Interviewer: The target is a methyltransferase FkbM domain-containing protein from Alphaproteobacteria, with this sequence: MLAGNQITARFKDALRPWASALPQFSGLPSWSRTMGVLKHHGFSPVTVFDIGVGYGTFPLYRAFPDAFYHLIDPAHESLAHMQRLARRLRCQVHPVALGDHEGTAMLEVRADIQESTLLEEVGPRRVRRHDRVPLRRFDMLFGPIMRPSLCKIDVQGAEQMVLAGMTGRLGEIDALIIETSTIATVQGGAEIGAIVRFLAEHGFALTDIVGLRRRPLDGATAQLDLLFVPNKAPPRSDRRWAANA

The starting design is a 74-residue minibinder: MKKVRNIIRVKKESGEIVELYNELVDVNADEDKLIDELVDKITAAAKEHGVNVDNEIGYFVAKVLDILEEERKK

Backbone model:
Amino acid sequence: MLAGNQITARFKDALRPWASALPQFSGLPSWSRTMGVLKHHGFSPVTVFDIGVGYGTFPLYRAFPDAFYHLIDPAHESLAHMQRLARRLRCQVHPVALGDHEGTAMLEVRADIQESTLLEEVGPRRVRRHDRVPLRRFDMLFGPIMRPSLCKIDVQGAEQMVLAGMTGRLGEIDALIIETSTIATVQGGAEIGAIVRFLAEHGFALTDIVGLRRRPLDGATAQLDLLFVPNKAPPRSDRRWAANA
Amino acid sequence: MKKVRNIIRVKKESGEIVELYNELVDVNADEDKLIDELVDKITAAAKEHGVNVDNEIGYFVAKVLDILEEERKK
């Protein structure tokens, strides 16, 4: 089942005679595993930015239910979901897009018909339109941040524009989860290499894979949700492979 | 009272269909309790079946709530 001496040492650290069933690295990345790592190091954000809320980032809300949330999404459909979340979370709702300048932007709104295998009760329906939405810079919209802070960015390709609008504020972010693409598209400005490089230049290290998505075309891993933390953050200060207790 | 059966199934890359949720739900159920139940049961079922639906949980919650709202209007 488990391969190599490194795996055997891990079971020994678990202090259970039959703990060979403890999966160390097996299975897919998950939000719960990443949140567990952060919590293990005492991370408990007081402020969370959910940029690109969509239907709701429930693994995040489950992990940190008591944080103050900034829910940010320009889509009209998302506004109803954010208002519903506002009855459950300490939060402020921002029906705006974040980007690299102040103004307006054109939002392409789509129903995700390609998720039909996830819809047993209602047949898929695709709706496509363009909406004019407010465009704000992160650094113009938000004042000083109560820390520790966590920022999640999932805006379907515009992640680098969001980062450009918050570059001077990155020192106030203690954990960053961001969607990246491995396979570029015509609209795909969120290339993983560029994101990793940009964040490294600003003192953030890639620290975990939070999730992945395989594209239906051929099964390639086309998207990765990545955790970045400051270079000296607690998850990175302990370099041991396994505990010795 | 009026109840609606809500069923959530997902198709794995293998073609296997797994069921994440199948409950009769009161159309007037407490929304907060229902959301907690949905998130908990879907997360547990996904883990049991070796699938990751972290990015889809919000969609599932929204669809169930929309279905119940539509049924309340009838």

Where do they meet?

Designer: The binder's first helix faces the target's Phe58 and four helical arginines: Arg62, Arg84, Arg87 and Arg88. Its second helix runs past the target's Trp31, Tyr55, Phe58 and Pro59. Every structure and binding outcome here is computed, and nothing is measured. Each design is compared with the reference, meaning the best design so far.

Interviewer: What does D36Y+N55D+E56I do to the starting design?

Designer: Predicted affinity falls sharply, and no reliable pose emerges. The binder's Asp36 originally forms a salt bridge with the target's Arg88, and tyrosine lacks that charge. The binder's Asn55 hydrogen-bonds to the target's Asp225, so aspartate there could bring repulsion. Glu56 has no lasting contact to lose.

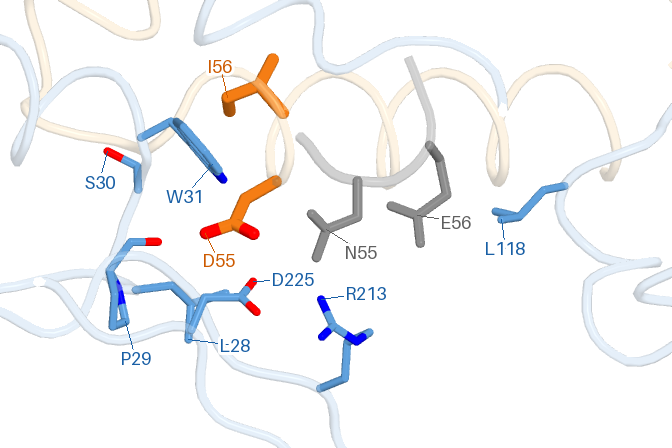
Close-up of N55D+E56I near the target's Trp31, Arg213 and Asp225, with old side chains gray, new ones orange and target residues blue. Each close-up shows one of several predicted models, with close polar atoms joined by dashes; only those that persist from model to model count as bonds in the text.

Interviewer: How about R9A+E31L+D54T?

Designer: That is predicted to be very damaging, with no dependable pose. The binder's Arg9, on a strand, only grazes the target, so I suspect the acids. Its Glu31 pairs with the target's Arg84 and Arg87, while its Asp54 hydrogen-bonds to the backbone of the target's Trp31. Both replacements remove a negative charge.

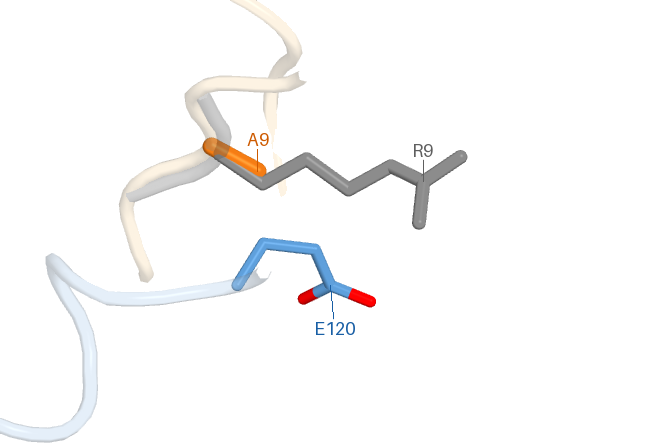
Close-up of R9A with the target's Glu120.

Interviewer: And R9K+I57N?

Designer: It is predicted to bind worse. Lysine, like arginine, hardly reaches the target from position 9. In the binder's second helix, Ile57 rests against the target's Phe58, whereas asparagine only brushes it. The pose shifts, and the binder's Val39 also loses that ring. A polar amide probably covers an aromatic surface poorly.

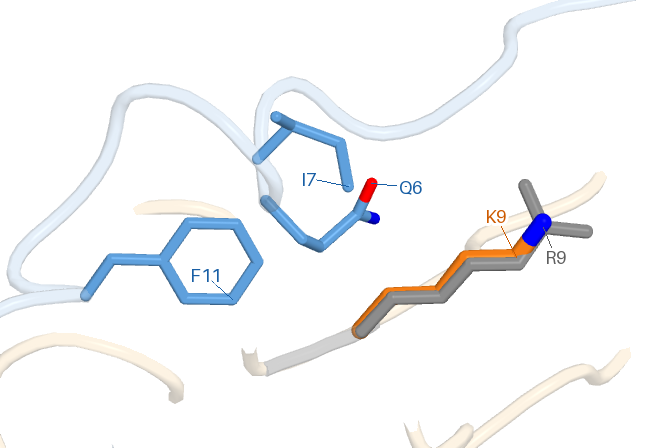
Close-up of R9K with the target's Gln6, Ile7 and Phe11.

Interviewer: What happens with I35E+D54E+N55S?

Designer: The combination is predicted to be tolerated, about level with the reference, which stays unchanged. The binder's Glu35 keeps isoleucine's contacts with the target's Phe58 and Arg88 and adds a salt bridge to the latter. Glu54 holds the target's Trp31 backbone and gains hydrogen bonds to Ser32, but loses Pro59. Ser55 gives up the hydrogen bond to the target's Asp225. Gains and losses may cancel.

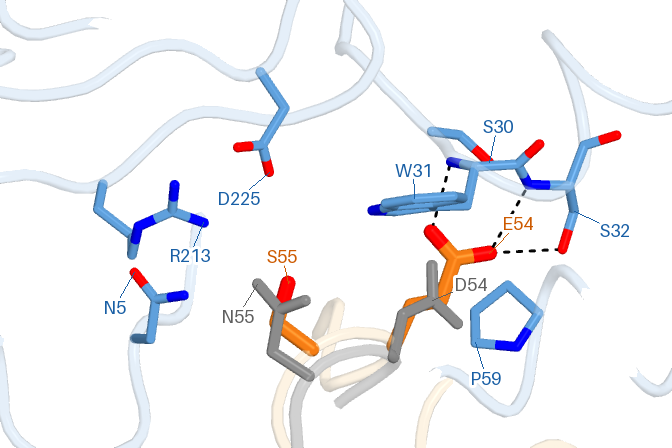
Close-up of D54E+N55S with the target's Trp31, Ser32, Pro59 and Asp225.

Interviewer: Where does R5K+D32F land?

Designer: It is expected to be a much weaker binder, without a trustworthy pose. The binder's Arg5 makes no consistent contact, but Asp32, in the first helix, holds the target's Arg88 through a salt bridge and a backbone hydrogen bond. Trading that acid for a bulky, neutral ring is the likelier cause.

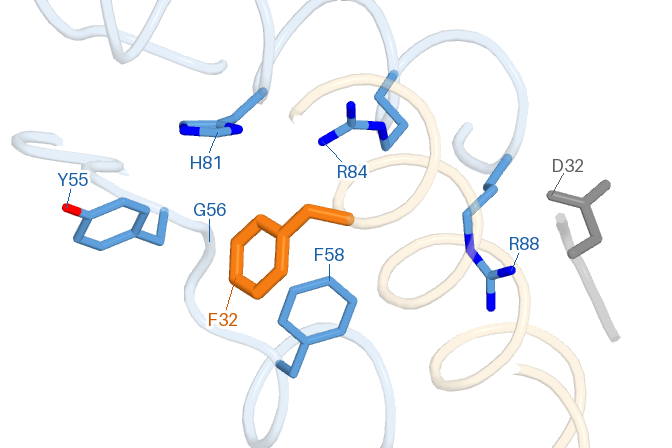
Close-up of D32F with the target's Phe58, Arg84 and Arg88.

Interviewer: What about R9Q+I35T?

Designer: Predicted affinity rises, and this becomes the reference. The binder's Gln9 makes no lasting contact, while Thr35 keeps isoleucine's contacts with the target's Phe58 and Arg88. The pose shifts, bringing the binder's Val39 against the target's Arg62 and its Asp66 into a salt bridge with Arg84. A smaller residue at 35 may let the helices settle, and shedding a positive charge may help, but I can't separate the two.

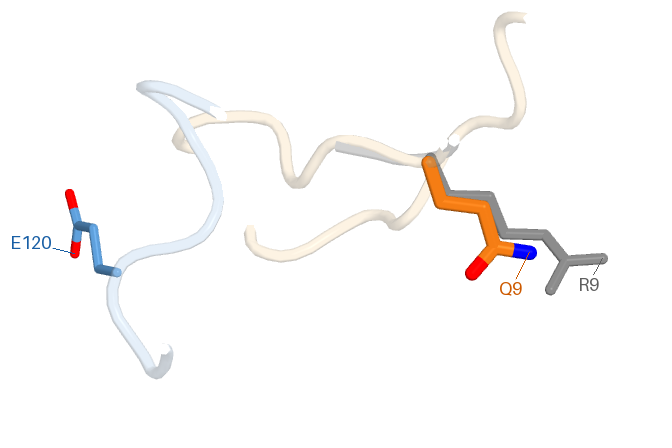
Close-up of R9Q with the target's Glu120.

Interviewer: How does K12A+E56A compare with that reference?

Designer: It is predicted to bind worse. Neither binder position has a stable target contact, before or after. The pose moves, with the binder picking up the target's Phe11 and Pro59 while its Val39 loses Arg62. The swapped residues' own contacts don't explain the result.

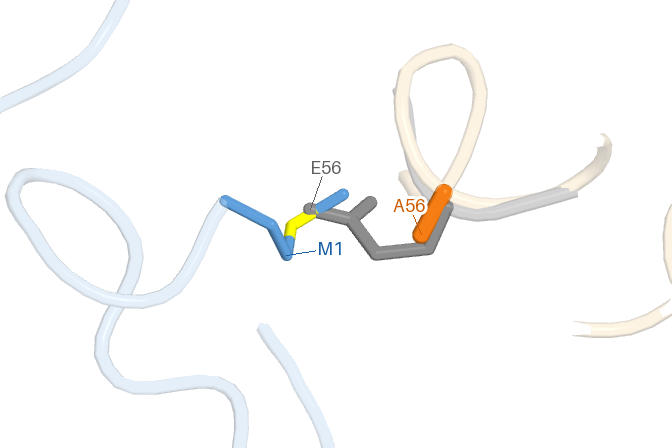
Close-up of E56A with the target's Met1.

Interviewer: And N6Q+V39L?

Designer: This pair is predicted to be advantageous and is carried forward. Binder position 6 stays off the interface. In the first helix, Leu39 retains valine's contacts with the target's Phe58 and Arg62, and its backbone now hydrogen-bonds to that arginine. The longer side chain may fill the space better, although the binder's Asp32 and Thr43 lose some packing and neither swap is isolated.

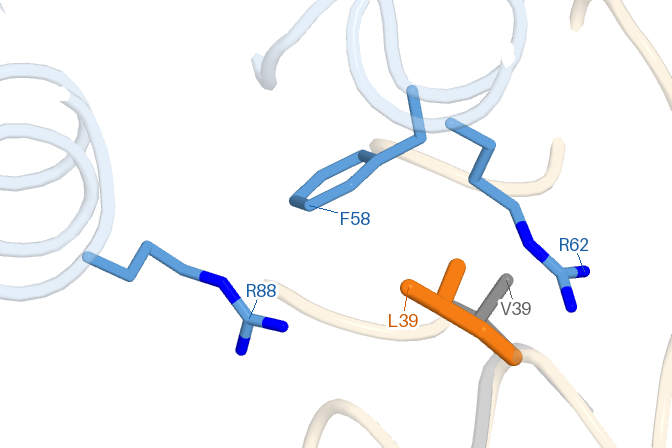
Close-up of V39L with the target's Phe58, Arg62 and Arg88.

Interviewer: What comes of I57R+L65V?

Designer: Predicted affinity falls steeply, and the pose is uncertain. In the reference, the binder's Ile57 lightly touches the target's Phe58 and Pro59, and its Leu65 lies against Arg84. Arginine would bring a long, charged side chain to a nonpolar patch. Valine is shorter than leucine and less suited to helices. Either could be responsible.

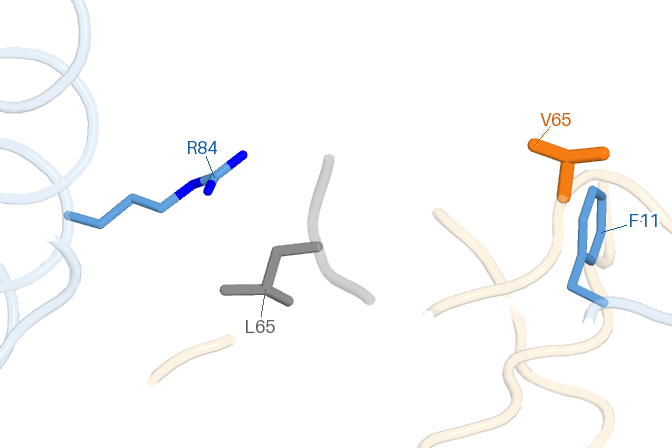
Close-up of L65V with the target's Phe11 and Arg84.

Interviewer: How does I8V+I57L+I67S fare?

Designer: It is expected to be a stronger binder and takes over as the reference. Binder positions 8 and 67 have no regular target contact in either form. Leu57 sits against the target's Phe58 and Pro59, which isoleucine only skims. Leucine branches farther from the backbone and may fit this patch better. That agrees with the asparagine and arginine designs, though the other swaps may contribute.

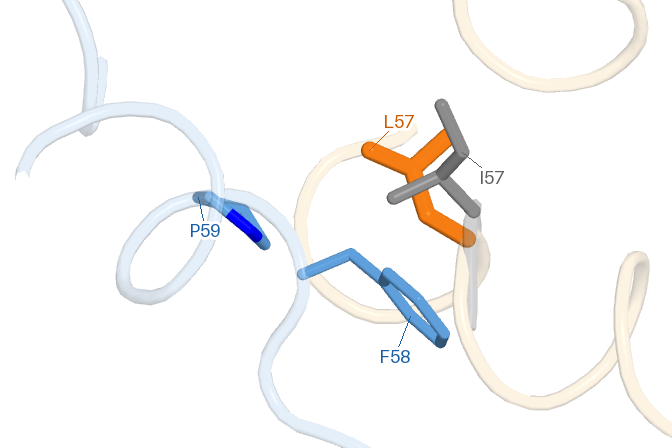
Close-up of I57L with the target's Phe58 and Pro59.

Interviewer: What is the prediction for D40E+E56A?

Designer: It is predicted to be damaging. The binder's Asp40, in the first helix, forms a salt bridge with the target's Arg62, and glutamate loses it despite having the same charge. Side-chain length seems to matter. The binder's Ala56, Tyr59 and Phe60 gain contact with the target's Phe11, apparently without compensating. E56A also appears in an earlier design predicted to bind worse, so it may share the blame.

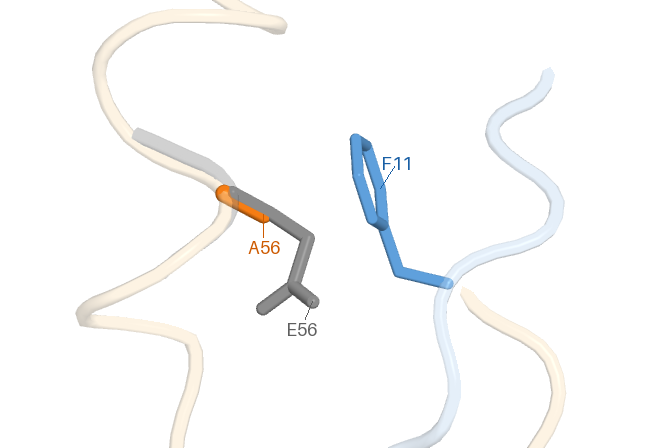
Close-up of E56A with the target's Phe11.

Interviewer: What about N52Y+G58Y+L65D?

Designer: It is predicted to bind far worse, with no convincing pose. The binder's Asn52, in a loop, hydrogen-bonds to the backbone of the target's Pro29. Its Gly58 lies close to the target's Tyr55, Gly56 and Phe58, where tyrosine may not fit. Aspartate at 65 could in principle attract the target's Arg84, but it sacrifices leucine's nonpolar surface.

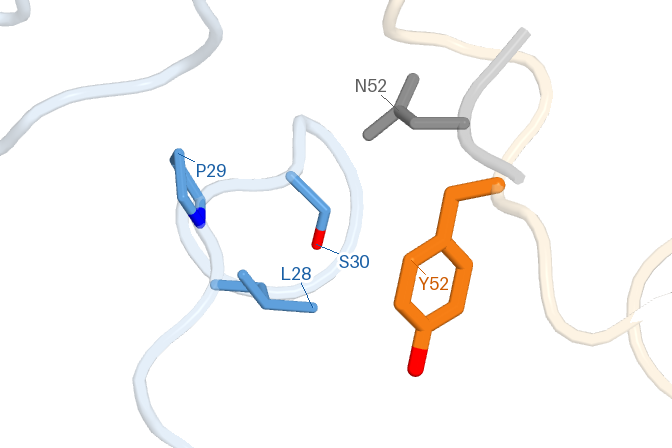
Close-up of N52Y with the target's Leu28, Pro29 and Ser30.

Interviewer: And D36E+D54S?

Designer: Predicted affinity falls a long way. The binder's Glu36 keeps the salt bridge to the target's Arg88 and adds one to Arg62, though the binder's Thr43 loses its hydrogen bond to Arg62. Ser54 loses aspartate's hydrogen bond to the target's Trp31 backbone and scarcely touches Trp31 or Pro59. Taken with the threonine and glutamate designs, this suggests position 54 needs an acid that reaches that backbone.

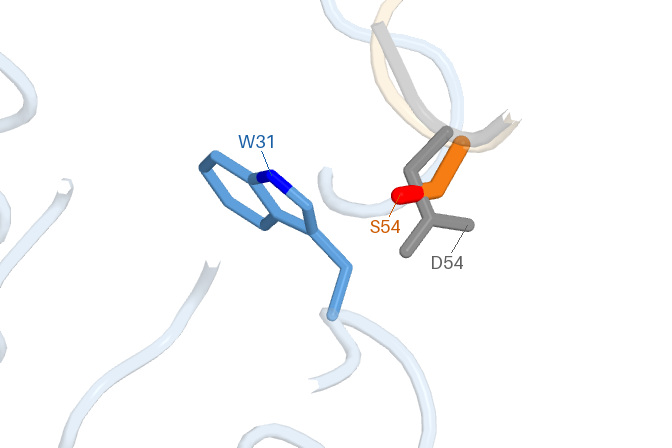
Close-up of D54S with the target's Trp31.

Interviewer: How does E31D+N52F come out?

Designer: The pair is predicted to be severely damaging. The binder's Glu31 bridges the target's Arg84 and Arg87, whereas the shorter aspartate holds only Arg87. The binder's Phe52 leans on the target's Pro29 but cannot supply asparagine's hydrogen bond. Both swaps remove a polar link, and the ring contact seems a poor substitute.

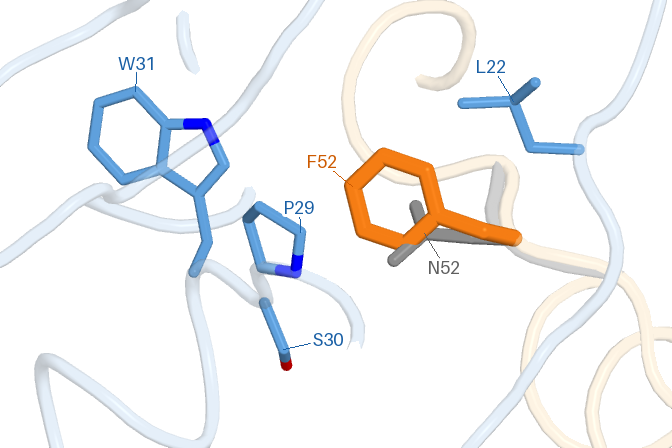
Close-up of N52F with the target's Pro29, Ser30 and Trp31.

Interviewer: What does V8T+D40Y+D66W give?

Designer: It is expected to be a far weaker binder. Binder position 8 remains out of contact. Tyr40 loses the salt bridge to the target's Arg62, Trp66 loses the one to Arg84, and neither ring finds a lasting partner. The binder's Leu39 also slips off Arg62. These arginines appear to favor acids over aromatic bulk.

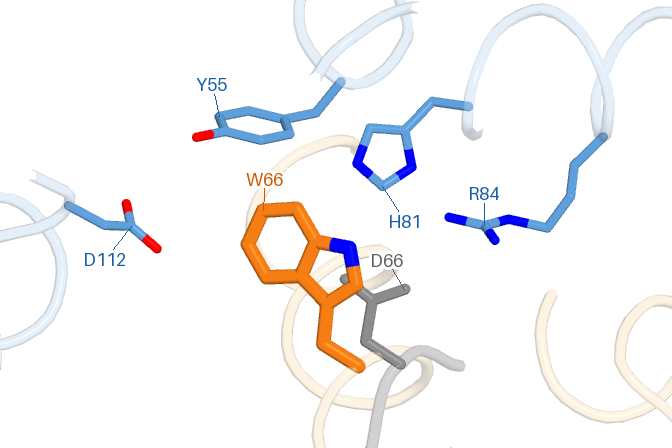
Close-up of D66W with the target's Tyr55, His81, Arg84 and Asp112.

Interviewer: And V10A+E31R+D40E?

Designer: It is predicted to bind much worse, in a different pose. Binder position 10 has no persistent contact either way. Arg31 loses both salt bridges and is probably repelled by the target's Arg84 and Arg87. The binder's Glu40 again fails to hold the target's Arg62.

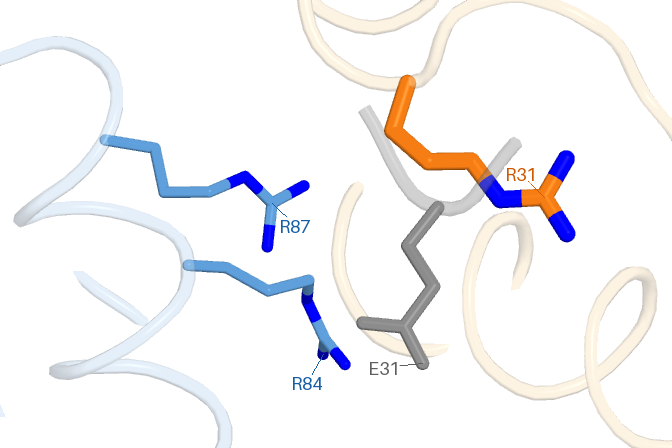
Close-up of E31R with the target's Arg84 and Arg87.

Interviewer: Which design is best overall?

Designer: The one carrying N6Q+I8V+R9Q+I35T+V39L+I57L+I67S. It is predicted to bind far better than the start, with a confidently modelled interface. Its sequence is: MKKVRQIVQVKKESGEIVELYNELVDVNADEDKLTDELLDKITAAAKEHGVNVDNELGYFVAKVLDSLEEERKK

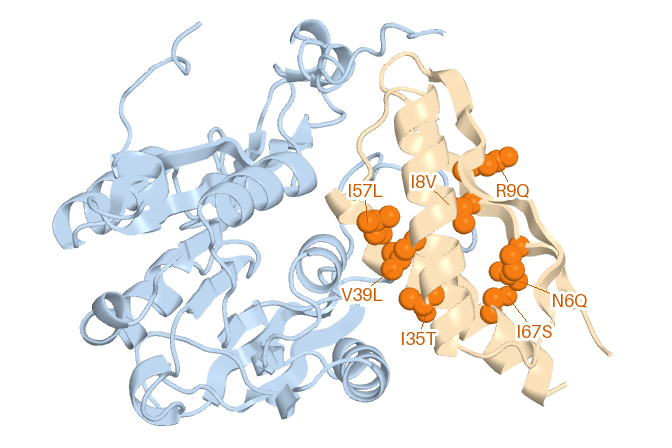
The whole final complex, with the target pale blue, the binder pale orange and side chains that differ from the start as orange spheres.

Interviewer: What does this target want from a binder?

Designer: The predictions favor well-placed acids around a nonpolar center. The binder's Glu31 meets the target's Arg84 and Arg87, Asp32 and Asp36 meet Arg88, Asp40 meets Arg62, and Asp66 and Glu69 meet Arg84. Length appears to matter, with glutamate preferred at 31 and aspartate at 40.

In the center, the binder's Thr35, Leu39, Leu57 and Val61 cover the target's Phe58, while Tyr59 and Ala62 lie against Tyr55, and Leu65 against Arg84. At the edge, the predictions favor asparagine at binder position 52 and an acid at 54, hydrogen-bonding to the target's backbone at Pro29 and Trp31.

They disfavor replacing those acids or Asn52 with aromatic rings, putting positive charge at 31, polar residues at 57, or serine or threonine at 54, and probably adding bulk at 58. Because the swaps always come in groups, each single-position preference remains an inference.